# Mutational analysis of a minibinder against a host attachment protein

The target is a host attachment protein from Pseudomonadota, possibly a single domain of it, with the sequence: MTIIYPHTALIGVADGGGAKFFRNPGQGGSLALQAEGDFQPAHGACNSPAGHRPPGEPSKETQEAAFAKQLANELYRRAHIADFAALVLIADPQTLGQIRPSLHKEVQSRMISEHAKTLIKASIKDIERSLS

The starting design is a 94-residue minibinder with the sequence: SPRLEQGALLIGGREIEVELTVEDDGTIRRVFATVKKISATILNKLKNAIAALVNGKDVLVHLTDKDGETKDYKKSDVDAAEDFDGDITITVLQ

Co-folded model of the target and the binder:
């Protein structure tokens, strides 16, 4: 049985430090992903002069939690402008656990599936294979 | 000369089998699914997935529950308030 990914759905592949967005414009629901761009974490404001590393730099875990909130807000922004009717989210279990509580209801209702897989560094072909 | 294609939508951890009626140019004109005991949440996610499949075009949504009772909706944006068990036919309107 072939899994169908709607051609206007937003497909997000994330980890704790970045996300990549794709669409599936293939005919008849066949899987042929096209990259739509990356989403990178916004660096926190640095109160020190340029080139200095501030004392107490946030831990990796804190930075990942902040990114999860930033990604959730970006998905909310796109939902508000009707950029997608359906969302498929792919990330490792830890990242999914950080993103899911931050998702607004409007995004949650559009999230048709989530996949607990680490694919942020995968090629498009490998992502397609993993989703088949 | 439309064709029938079989596939599945992955909705909330469920594989929901669908039958697509597909035109020669790849345009989807109809989606049919039979579901057993899905929550309103899963049903609404399925409606959103189908809306994405038909690129937001106007649709007729025909539900037939397990008791044979039917409901028709003119828009795919109607949110279900209760669990559902039965057939879902969504037809793209011209």
């Amino acid at each position: 049985m072939t899994i169908i990914y709607p051609h206007t759905a937003l497909i997000g592949v994330a980890d704790g430090g970045g996300a990549k967005f794709f669409r599936n414009p293939g005919q008849g629901g066949s899987l042929a992903l096209q990259a739509e761009g990356d989403f990178q974490p916004a660096h926190g404001a640095c109160n020190s002069p340029a080139g200095h590393r501030p004392p107490g730099e946030p831990s990796k875990e804190t930075q990942e939690a902040a990114f999860a909130k930033q990604l959730a807000n970006e998905l909310y922004r796109r939902a508000h402008i009707a950029d997608f009717a359906a969302l498929v989210l792919i990330a490792d279990p830890q990242t999914l656990g950080q993103i899911r509580p931050s998702l607004h209801k409007e995004v949650q209702s559009r999230m048709i599936s989530e996949h607990a897989k680490t694919l942020i560094k995968a090629s498009i072909k490998d992502i397609e294979r993993s989703l088949s | 000369s439309p064709r029938l294609e079989q596939g599945a939508l992955l909705i909330g951890g469920r594989e929901i089998e669908v039958e697509l009626t597909v035109e020669d140019d790849g345009t989807i004109r109809r989606v049919f699914a039979t579901v057993k005991k899905i929550s309103a949440t899963i049903l609404n996610k399925l409606k959103n997935a189908i809306a994405a499949l038909v690129n937001g075009k106007d649709v007729l949504v025909h539900l037939t529950d397990k008791d044979g009772e039917t409901k028709d909706y003119k828009k795919s944006d109607v949110d279900a308030a209760e669990d559902f068990d039965g057939d879902i036919t969504i037809t793209v309107l011209q």

The site comprises the target's N-terminal stretch (Met1 to Ala9), Ala85 and Ala86, and a segment running from helical Gln108, Ser109 and Arg110 through Met111 and Ile112 into a strand. In the starting design, the binder's first strand and the loop after it make backbone hydrogen bonds to target Thr2, Ile4 and Ile112. The binder's first helix reaches target Pro6 to Thr8 and the Gln108 to Ile112 segment.

All structures and outcomes here are computational predictions, not laboratory measurements. Each variant is built on, and compared with, the best design up to that point, called the working design. Mutated positions always belong to the binder.

## Val18Tyr + Asn55Thr

Upon Val18Tyr + Asn55Thr, the complex is predicted to form far less readily. Val18, in the second strand, only grazes target Ile4, while loop residue Asn55 rests against target His7 and Thr8. The variant has no reliable bound structure. A bulky ring at 18 or a branched side chain at 55 could be responsible, and the starting design is retained.

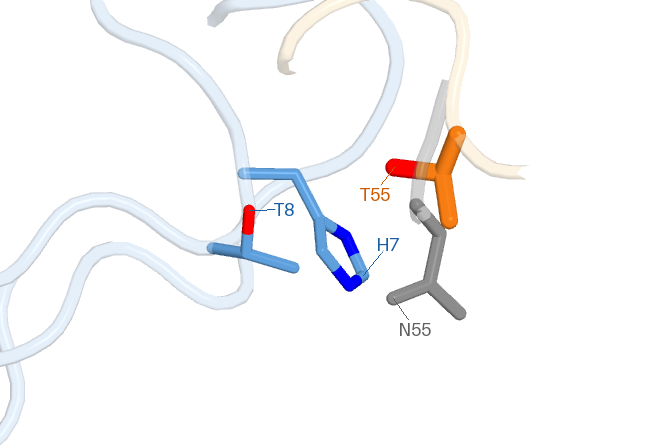
Asn55Thr beside target His7 and Thr8, with the old side chain in gray, the new one in orange and target residues in blue. These views use one predicted model apiece and draw its polar contacts as dashes; some don't hold up in repeat predictions, and the text doesn't count them.

## Ala51Ile

The computed verdict on Ala51Ile is strongly stabilizing for binding. Ala51, in the first helix, makes no steady contact, whereas isoleucine reaches target Ala85. The longer side chain probably buries nonpolar surface that a methyl group leaves uncovered. Although binder Leu20 loses its contact with target Ile4, the variant becomes the working design.

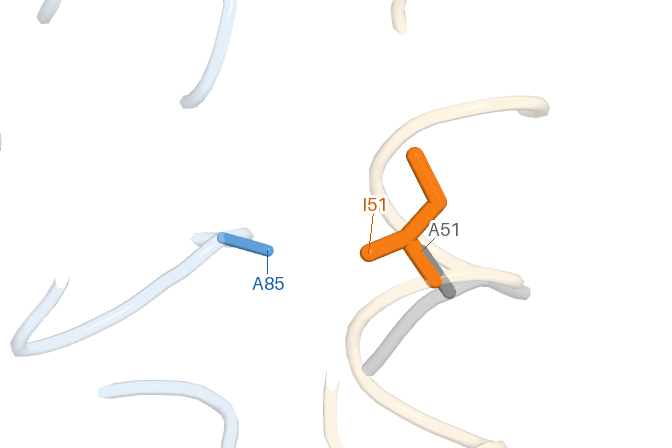
Ala51Ile with target Ala85.

## Glu17Arg + Leu53Lys

Introducing Glu17Arg + Leu53Lys is expected to lower binding sharply. Glu17, in the second strand, lies against target Met1, and helical Leu53 covers target Pro6. No dependable pose emerges after the change. Placing a charge against the nonpolar proline ring is a plausible cause, but the charge reversal at 17 may also matter. Both mutations are discarded.

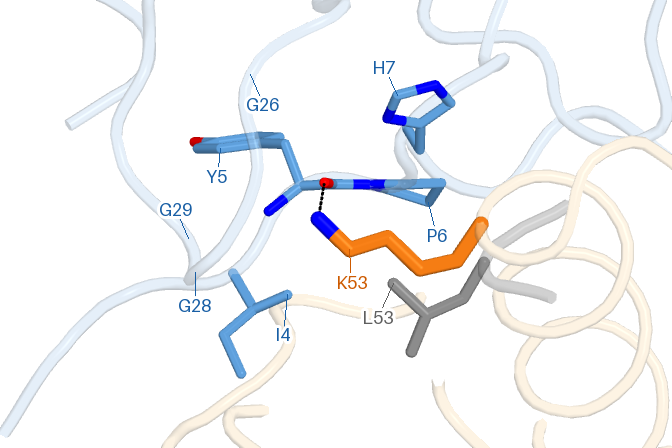
Leu53Lys near target Ile4, Tyr5, Pro6 and His7.

## Val18Leu + Thr41Ser + Lys75Leu

Under Val18Leu + Thr41Ser + Lys75Leu, predicted affinity goes down. Leu18 brushes target Ile4 as valine does, and positions 41 (helix) and 75 (loop) make no steady contact before or after. Elsewhere, binder Leu10 shifts from target Ile3 to Ser113, and binder Asn55 picks up target Thr8. These shifts do not clearly explain the decline, and the variant is set aside.

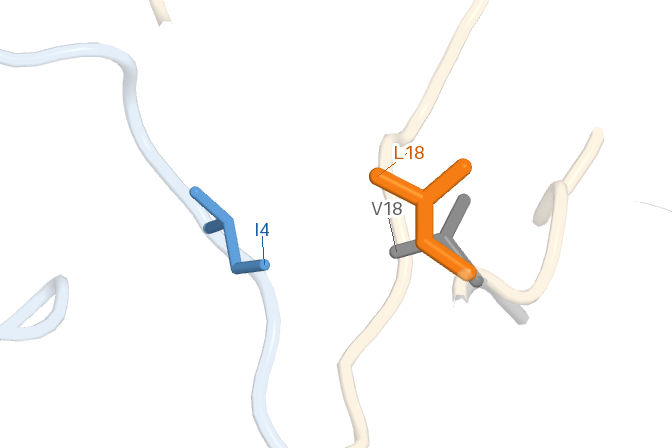
Val18Leu with target Ile4.

## Leu10Ser + Lys45Val

The Leu10Ser + Lys45Val variant is predicted to bind much more weakly than the working design. Leu10, in the first strand, contacts target Ile3. Helical Lys45 hydrogen-bonds to the backbone of target Gln108 and Met111 and leans on Ile112. Valine cannot supply those bonds and serine offers little nonpolar surface, so either could explain why no bound arrangement is confidently modelled. Neither is kept.

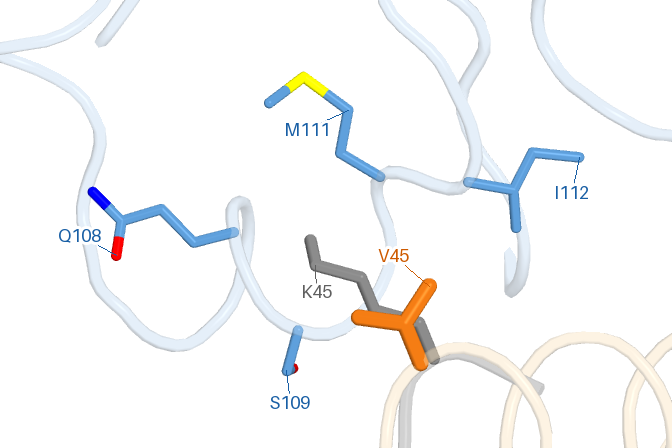
Lys45Val with target Gln108, Ser109, Met111 and Ile112.

## Glu17Gln + Asn48Gln + Leu53Ile

With Glu17Gln + Asn48Gln + Leu53Ile, the modelled complex forms far less readily. The original residues touch target Met1, hydrogen-bond to the Ser109 backbone and cover Pro6, respectively. All three replacements are conservative, yet the binder cannot be placed reliably. Isoleucine's branching near the backbone may fit Pro6 poorly, although the cause is not isolated. The working design stands.

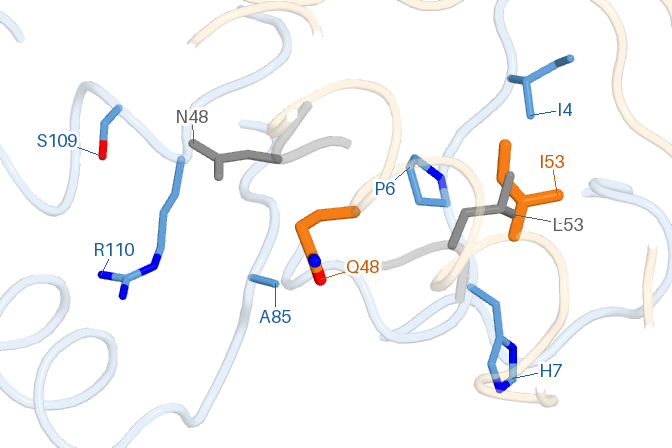
Leu53Ile and Asn48Gln near target Ile4, Pro6, His7, Ser109 and Arg110.

## Lys36Glu

Lys36Glu is computed to be about neutral for binding. Neither lysine nor glutamate at this third-strand position makes steady contact with the target, which likely explains why a charge reversal matters so little. Lys36 is retained.

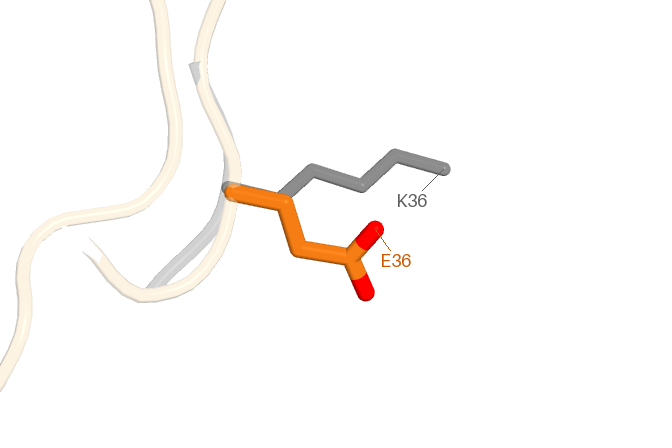
Lys36Glu, with no target residue close enough to be drawn.

## Leu10Tyr + Ala49Pro + Ala52Ser

Introducing Leu10Tyr + Ala49Pro + Ala52Ser is predicted to reduce binding greatly. Leu10 meets target Ile3, Ala49 meets Ile112, and Ala52 sits on Pro6 while its backbone hydrogen-bonds to Thr8. The variant yields no trustworthy complex and is dropped. Proline within the helix is a natural suspect, though added bulk at 10 and polarity at 52 could contribute.

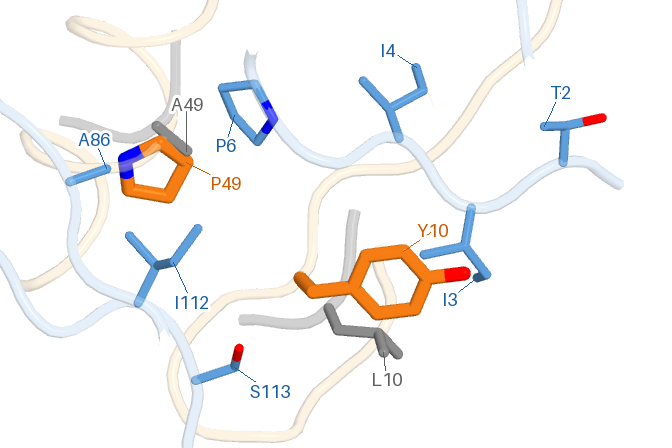
Leu10Tyr and Ala49Pro laid onto the earlier design's pose, near target Ile3, Pro6, Ile112 and Ser113.

## Ala8Asp + Gly12Leu + Ala52Arg

Under Ala8Asp + Gly12Leu + Ala52Arg, computed affinity falls steeply. Ala8 pairs backbone to backbone with target Thr2 and Ile4, loop residue Gly12 does so with Ile112, and Ala52 lies against Pro6. Larger side chains at these close approaches may hold the backbones apart, consistent with the absence of a well-defined pose. None is carried forward.

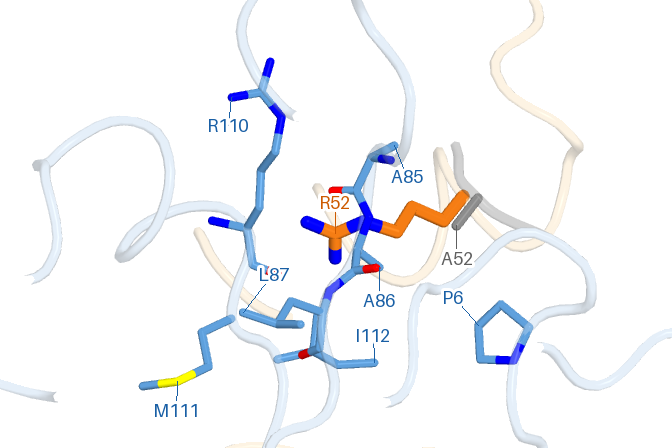
Ala52Arg laid onto the earlier design's pose, near target Pro6, Ala85, Ala86 and Ile112.

## Gly7Asn + Leu9Tyr

The Gly7Asn + Leu9Tyr variant is expected to bind far more weakly than the working design. In the first strand, Gly7 skims target Met1, Thr2 and Ile4, while Leu9 nestles against Ile4 and Pro6. The mutant's placement is unresolved. Tyrosine may be too large for the leucine's space, or asparagine too polar beside Ile4. Both are rejected.

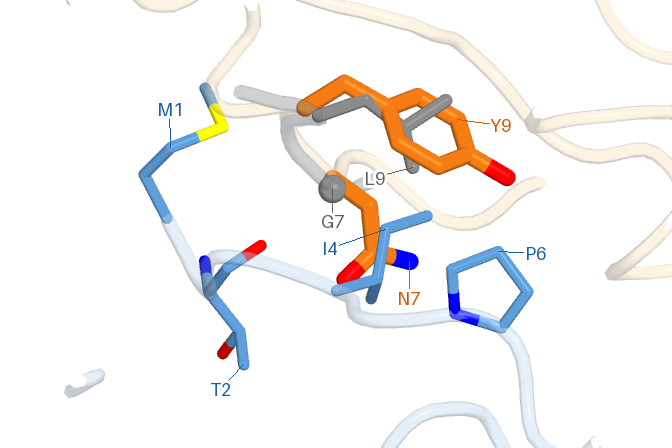
Leu9Tyr and Gly7Asn with target Met1, Thr2, Ile4 and Pro6.

## Gly7Val + Asn48Tyr

Upon Gly7Val + Asn48Tyr, the complex is predicted to form more readily. Val7 packs against target Ile4, which glycine only skims. Tyr48 trades asparagine's hydrogen bond to the Ser109 backbone for packing against target Ser109 and Arg110. Binder Ala8 also gains contact with target Ile3, and binder Leu53 with Ile4. Broader surface burial probably outweighs the lost bond, although the two contributions cannot be separated. Both mutations enter the working design.

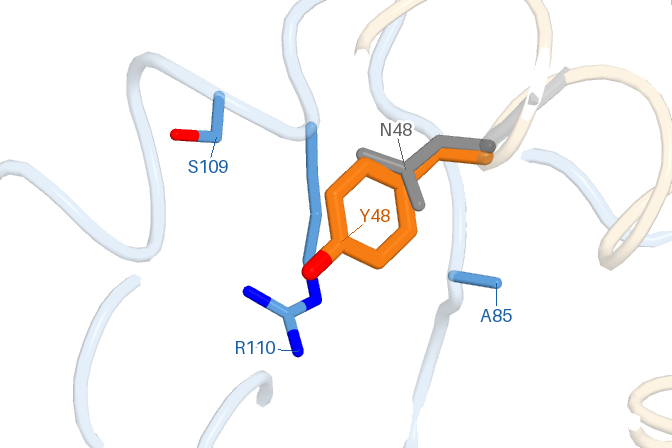
Asn48Tyr with target Ala85, Ser109 and Arg110.

## Leu43Ile + Asn55Asp + Gln94Asn

The predicted effect of Leu43Ile + Asn55Asp + Gln94Asn is stabilizing for binding. Asp55 touches and hydrogen-bonds to target His7, just as Asn55 does in the working design. Helical position 43 and C-terminal position 94 make no steady contact in either form. A carboxylate may be a better partner for histidine, but the unchanged contacts do not explain the gain. All three mutations are carried forward.

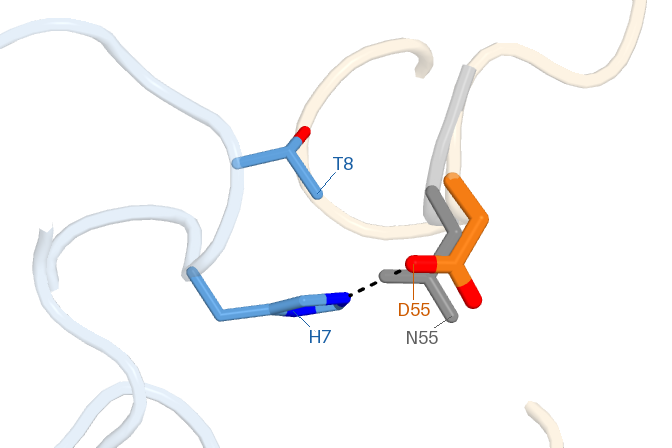
Asn55Asp with target His7 and Thr8.

## Ala49Pro

Introducing Ala49Pro alone is expected to lower binding severely. Alanine contacts target Ile112 from the first helix, whereas the proline variant has no credible docked structure. Proline lacks the amide hydrogen needed for helical hydrogen bonding and probably distorts this contact-rich helix. It could also suffice to explain the earlier triple mutant containing it. Ala49 stays.

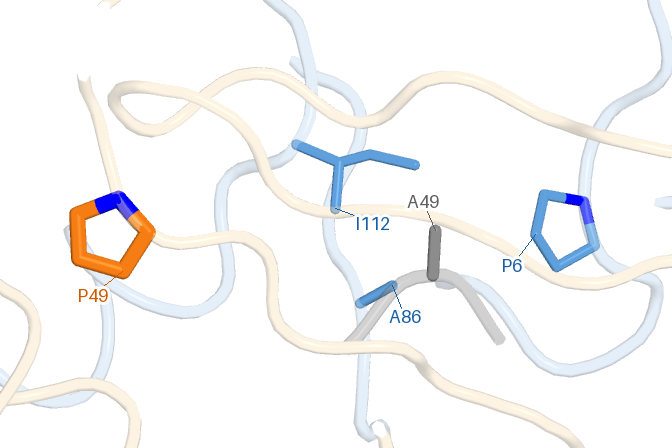
Ala49Pro laid onto the earlier design's pose, with target Pro6, Ala86 and Ile112.

## Lys45Leu + Leu53Met

Under Lys45Leu + Leu53Met, modelled affinity drops by a wide margin. Lys45 bonds to the backbone of target Gln108 and Met111, and Leu53 now covers both target Ile4 and Pro6. Leucine at 45 lacks the hydrogen-bonding amine, and flexible methionine may fill the space at 53 less snugly. No firm pose is obtained, and the pair is discarded.

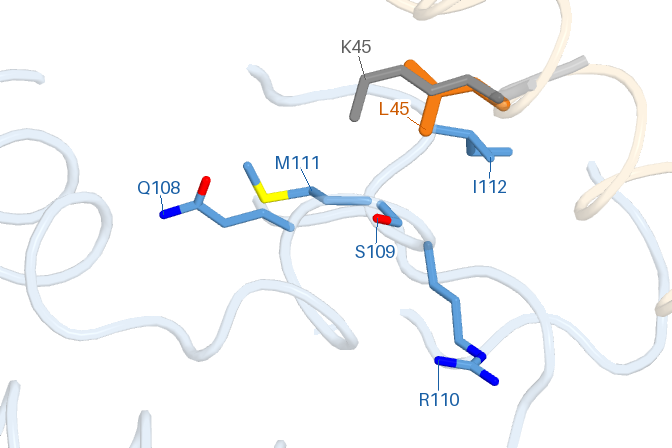
Lys45Leu laid onto the earlier design's pose, beside target Gln108 to Ile112.

## Leu10Phe + Ala49Ile

The Leu10Phe + Ala49Ile variant is predicted to show much weaker binding than the working design. Leu10 by now only brushes target Ile3, Tyr5, Ile112, Ser113 and His115, while Ala49 remains against Ile112. Both replacements add bulk, so crowding is a reasonable explanation for the lack of a reliable complex. Neither is adopted.

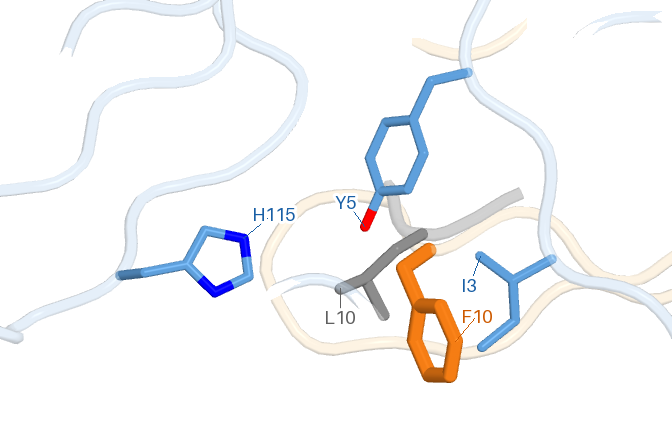
Leu10Phe with target Ile3, Tyr5 and His115.

## Leu9Asn + Ala49Val

With Leu9Asn + Ala49Val, the complex is computed to form far less readily. Leu9 lies on target Ile4 and Pro6, and Ala49 on Ile112; the variant cannot be positioned with confidence. Asparagine brings a polar amide to a hydrophobic patch, and valine is both larger than alanine and less suited to a helix. Either may be costly, and the working design is unchanged.

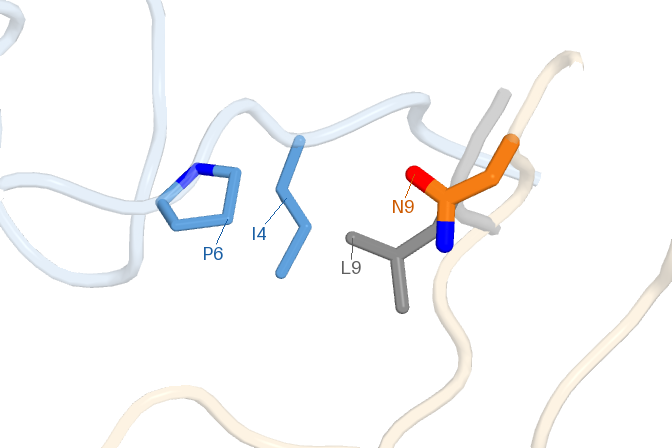
Leu9Asn laid onto the earlier design's pose, with target Ile4 and Pro6.

## Ala52Tyr

Ala52Tyr is predicted to be strongly destabilizing for binding. Ala52 sits against target Pro6, close enough for its backbone to hydrogen-bond to Thr8, and tyrosine leaves no convincing pose. The helix apparently approaches too closely here to admit an aromatic ring. The earlier serine and arginine variants, though confounded by other mutations, also fit a preference for a small nonpolar residue. Alanine is kept.

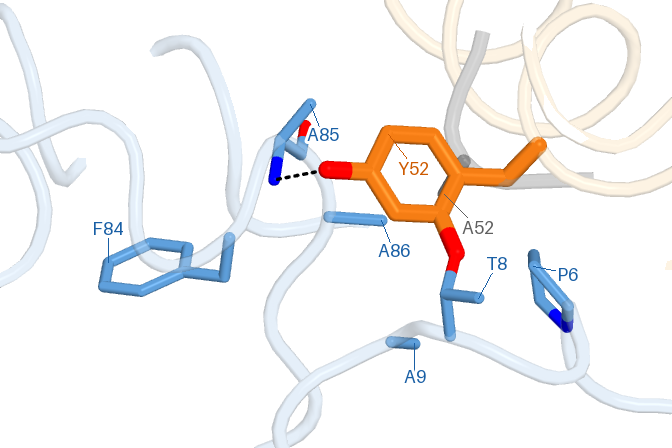
Ala52Tyr near target Pro6, Thr8, Ala9, Phe84, Ala85 and Ala86.

## Gln6Met + Tyr48Phe

Introducing Gln6Met + Tyr48Phe is expected to leave binding essentially intact. Met6, in the first strand, touches target Met1 as glutamine does, and Phe48 preserves the packing against target Ser109 and Arg110. This suggests that the ring at 48 matters more than its hydroxyl. With no clear advantage, the variant is not adopted.

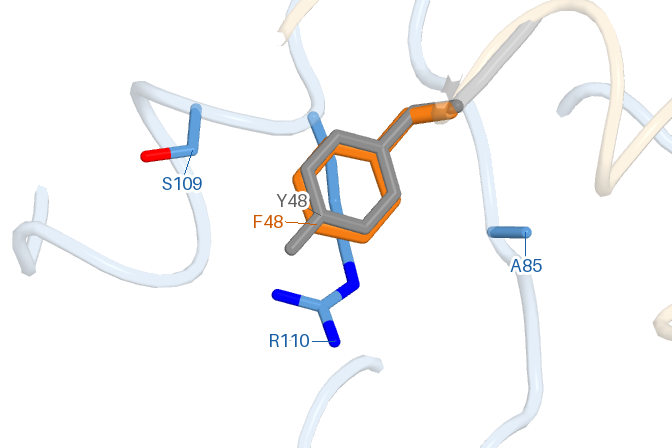
Tyr48Phe with target Ala85, Ser109 and Arg110.

## Leu9Lys + Glu17Phe + Lys45Arg

Under Leu9Lys + Glu17Phe + Lys45Arg, predicted affinity goes down sharply. The mutations replace the residues that meet target Ile4 and Pro6, Met1, and the Gln108 and Met111 backbone, respectively, and no dependable complex remains. A buried charge at 9 is a likely penalty. Arginine can still donate hydrogen bonds at 45, but its tolerance cannot be judged from this combination. The variant is discarded.

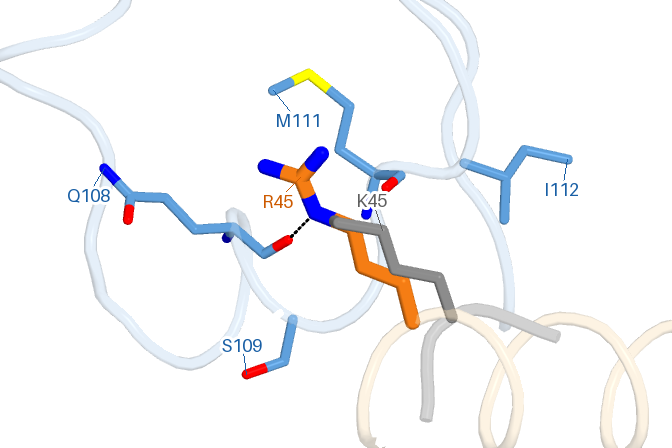
Lys45Arg with target Gln108, Ser109, Met111 and Ile112.

## The final design

The best design overall carries Gly7Val + Leu43Ile + Asn48Tyr + Ala51Ile + Asn55Asp + Gln94Asn. Its interface is modelled with confidence, and it is predicted to bind far better than the starting design.

Final sequence: SPRLEQVALLIGGREIEVELTVEDDGTIRRVFATVKKISATIINKLKYAIIALVDGKDVLVHLTDKDGETKDYKKSDVDAAEDFDGDITITVLN

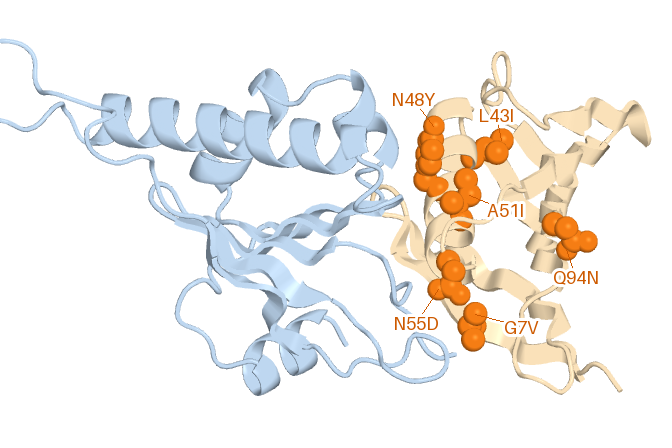
The whole final complex, with the target in pale blue, the binder in pale orange and side chains that differ from the start as orange spheres.

## What the target asks of a binder

The predictions favor a binder that pairs its backbone with the target and covers the nonpolar surface of target Ile4, Pro6 and Ile112. Binder Ala8 and Gly12 supply the pairing, while Val7, Leu9, Ile11 and Leu53 supply aliphatic packing. Binder Lys45 adds hydrogen bonds to the backbone of target Gln108 and Met111.

Binder positions 49 and 52 appear to need small, helix-compatible residues such as alanine. Nearby positions accept more bulk: isoleucine at 51 reaches target Ala85 and gives the one large predicted gain traceable to a single mutation, and an aromatic ring at 48 suits target Ser109 and Arg110. Asparagine or aspartate at 55 can hydrogen-bond to target His7.

The clearest things to avoid are proline at 49 and a bulky ring at 52, each predicted to be highly unfavorable alone. Every variant altering binder Leu9, Leu10, Glu17, Lys45 or Leu53 is also predicted to bind far worse, even when the replacement is conservative. Those variants all carry several mutations, so they argue for preserving these residues without showing that each is essential.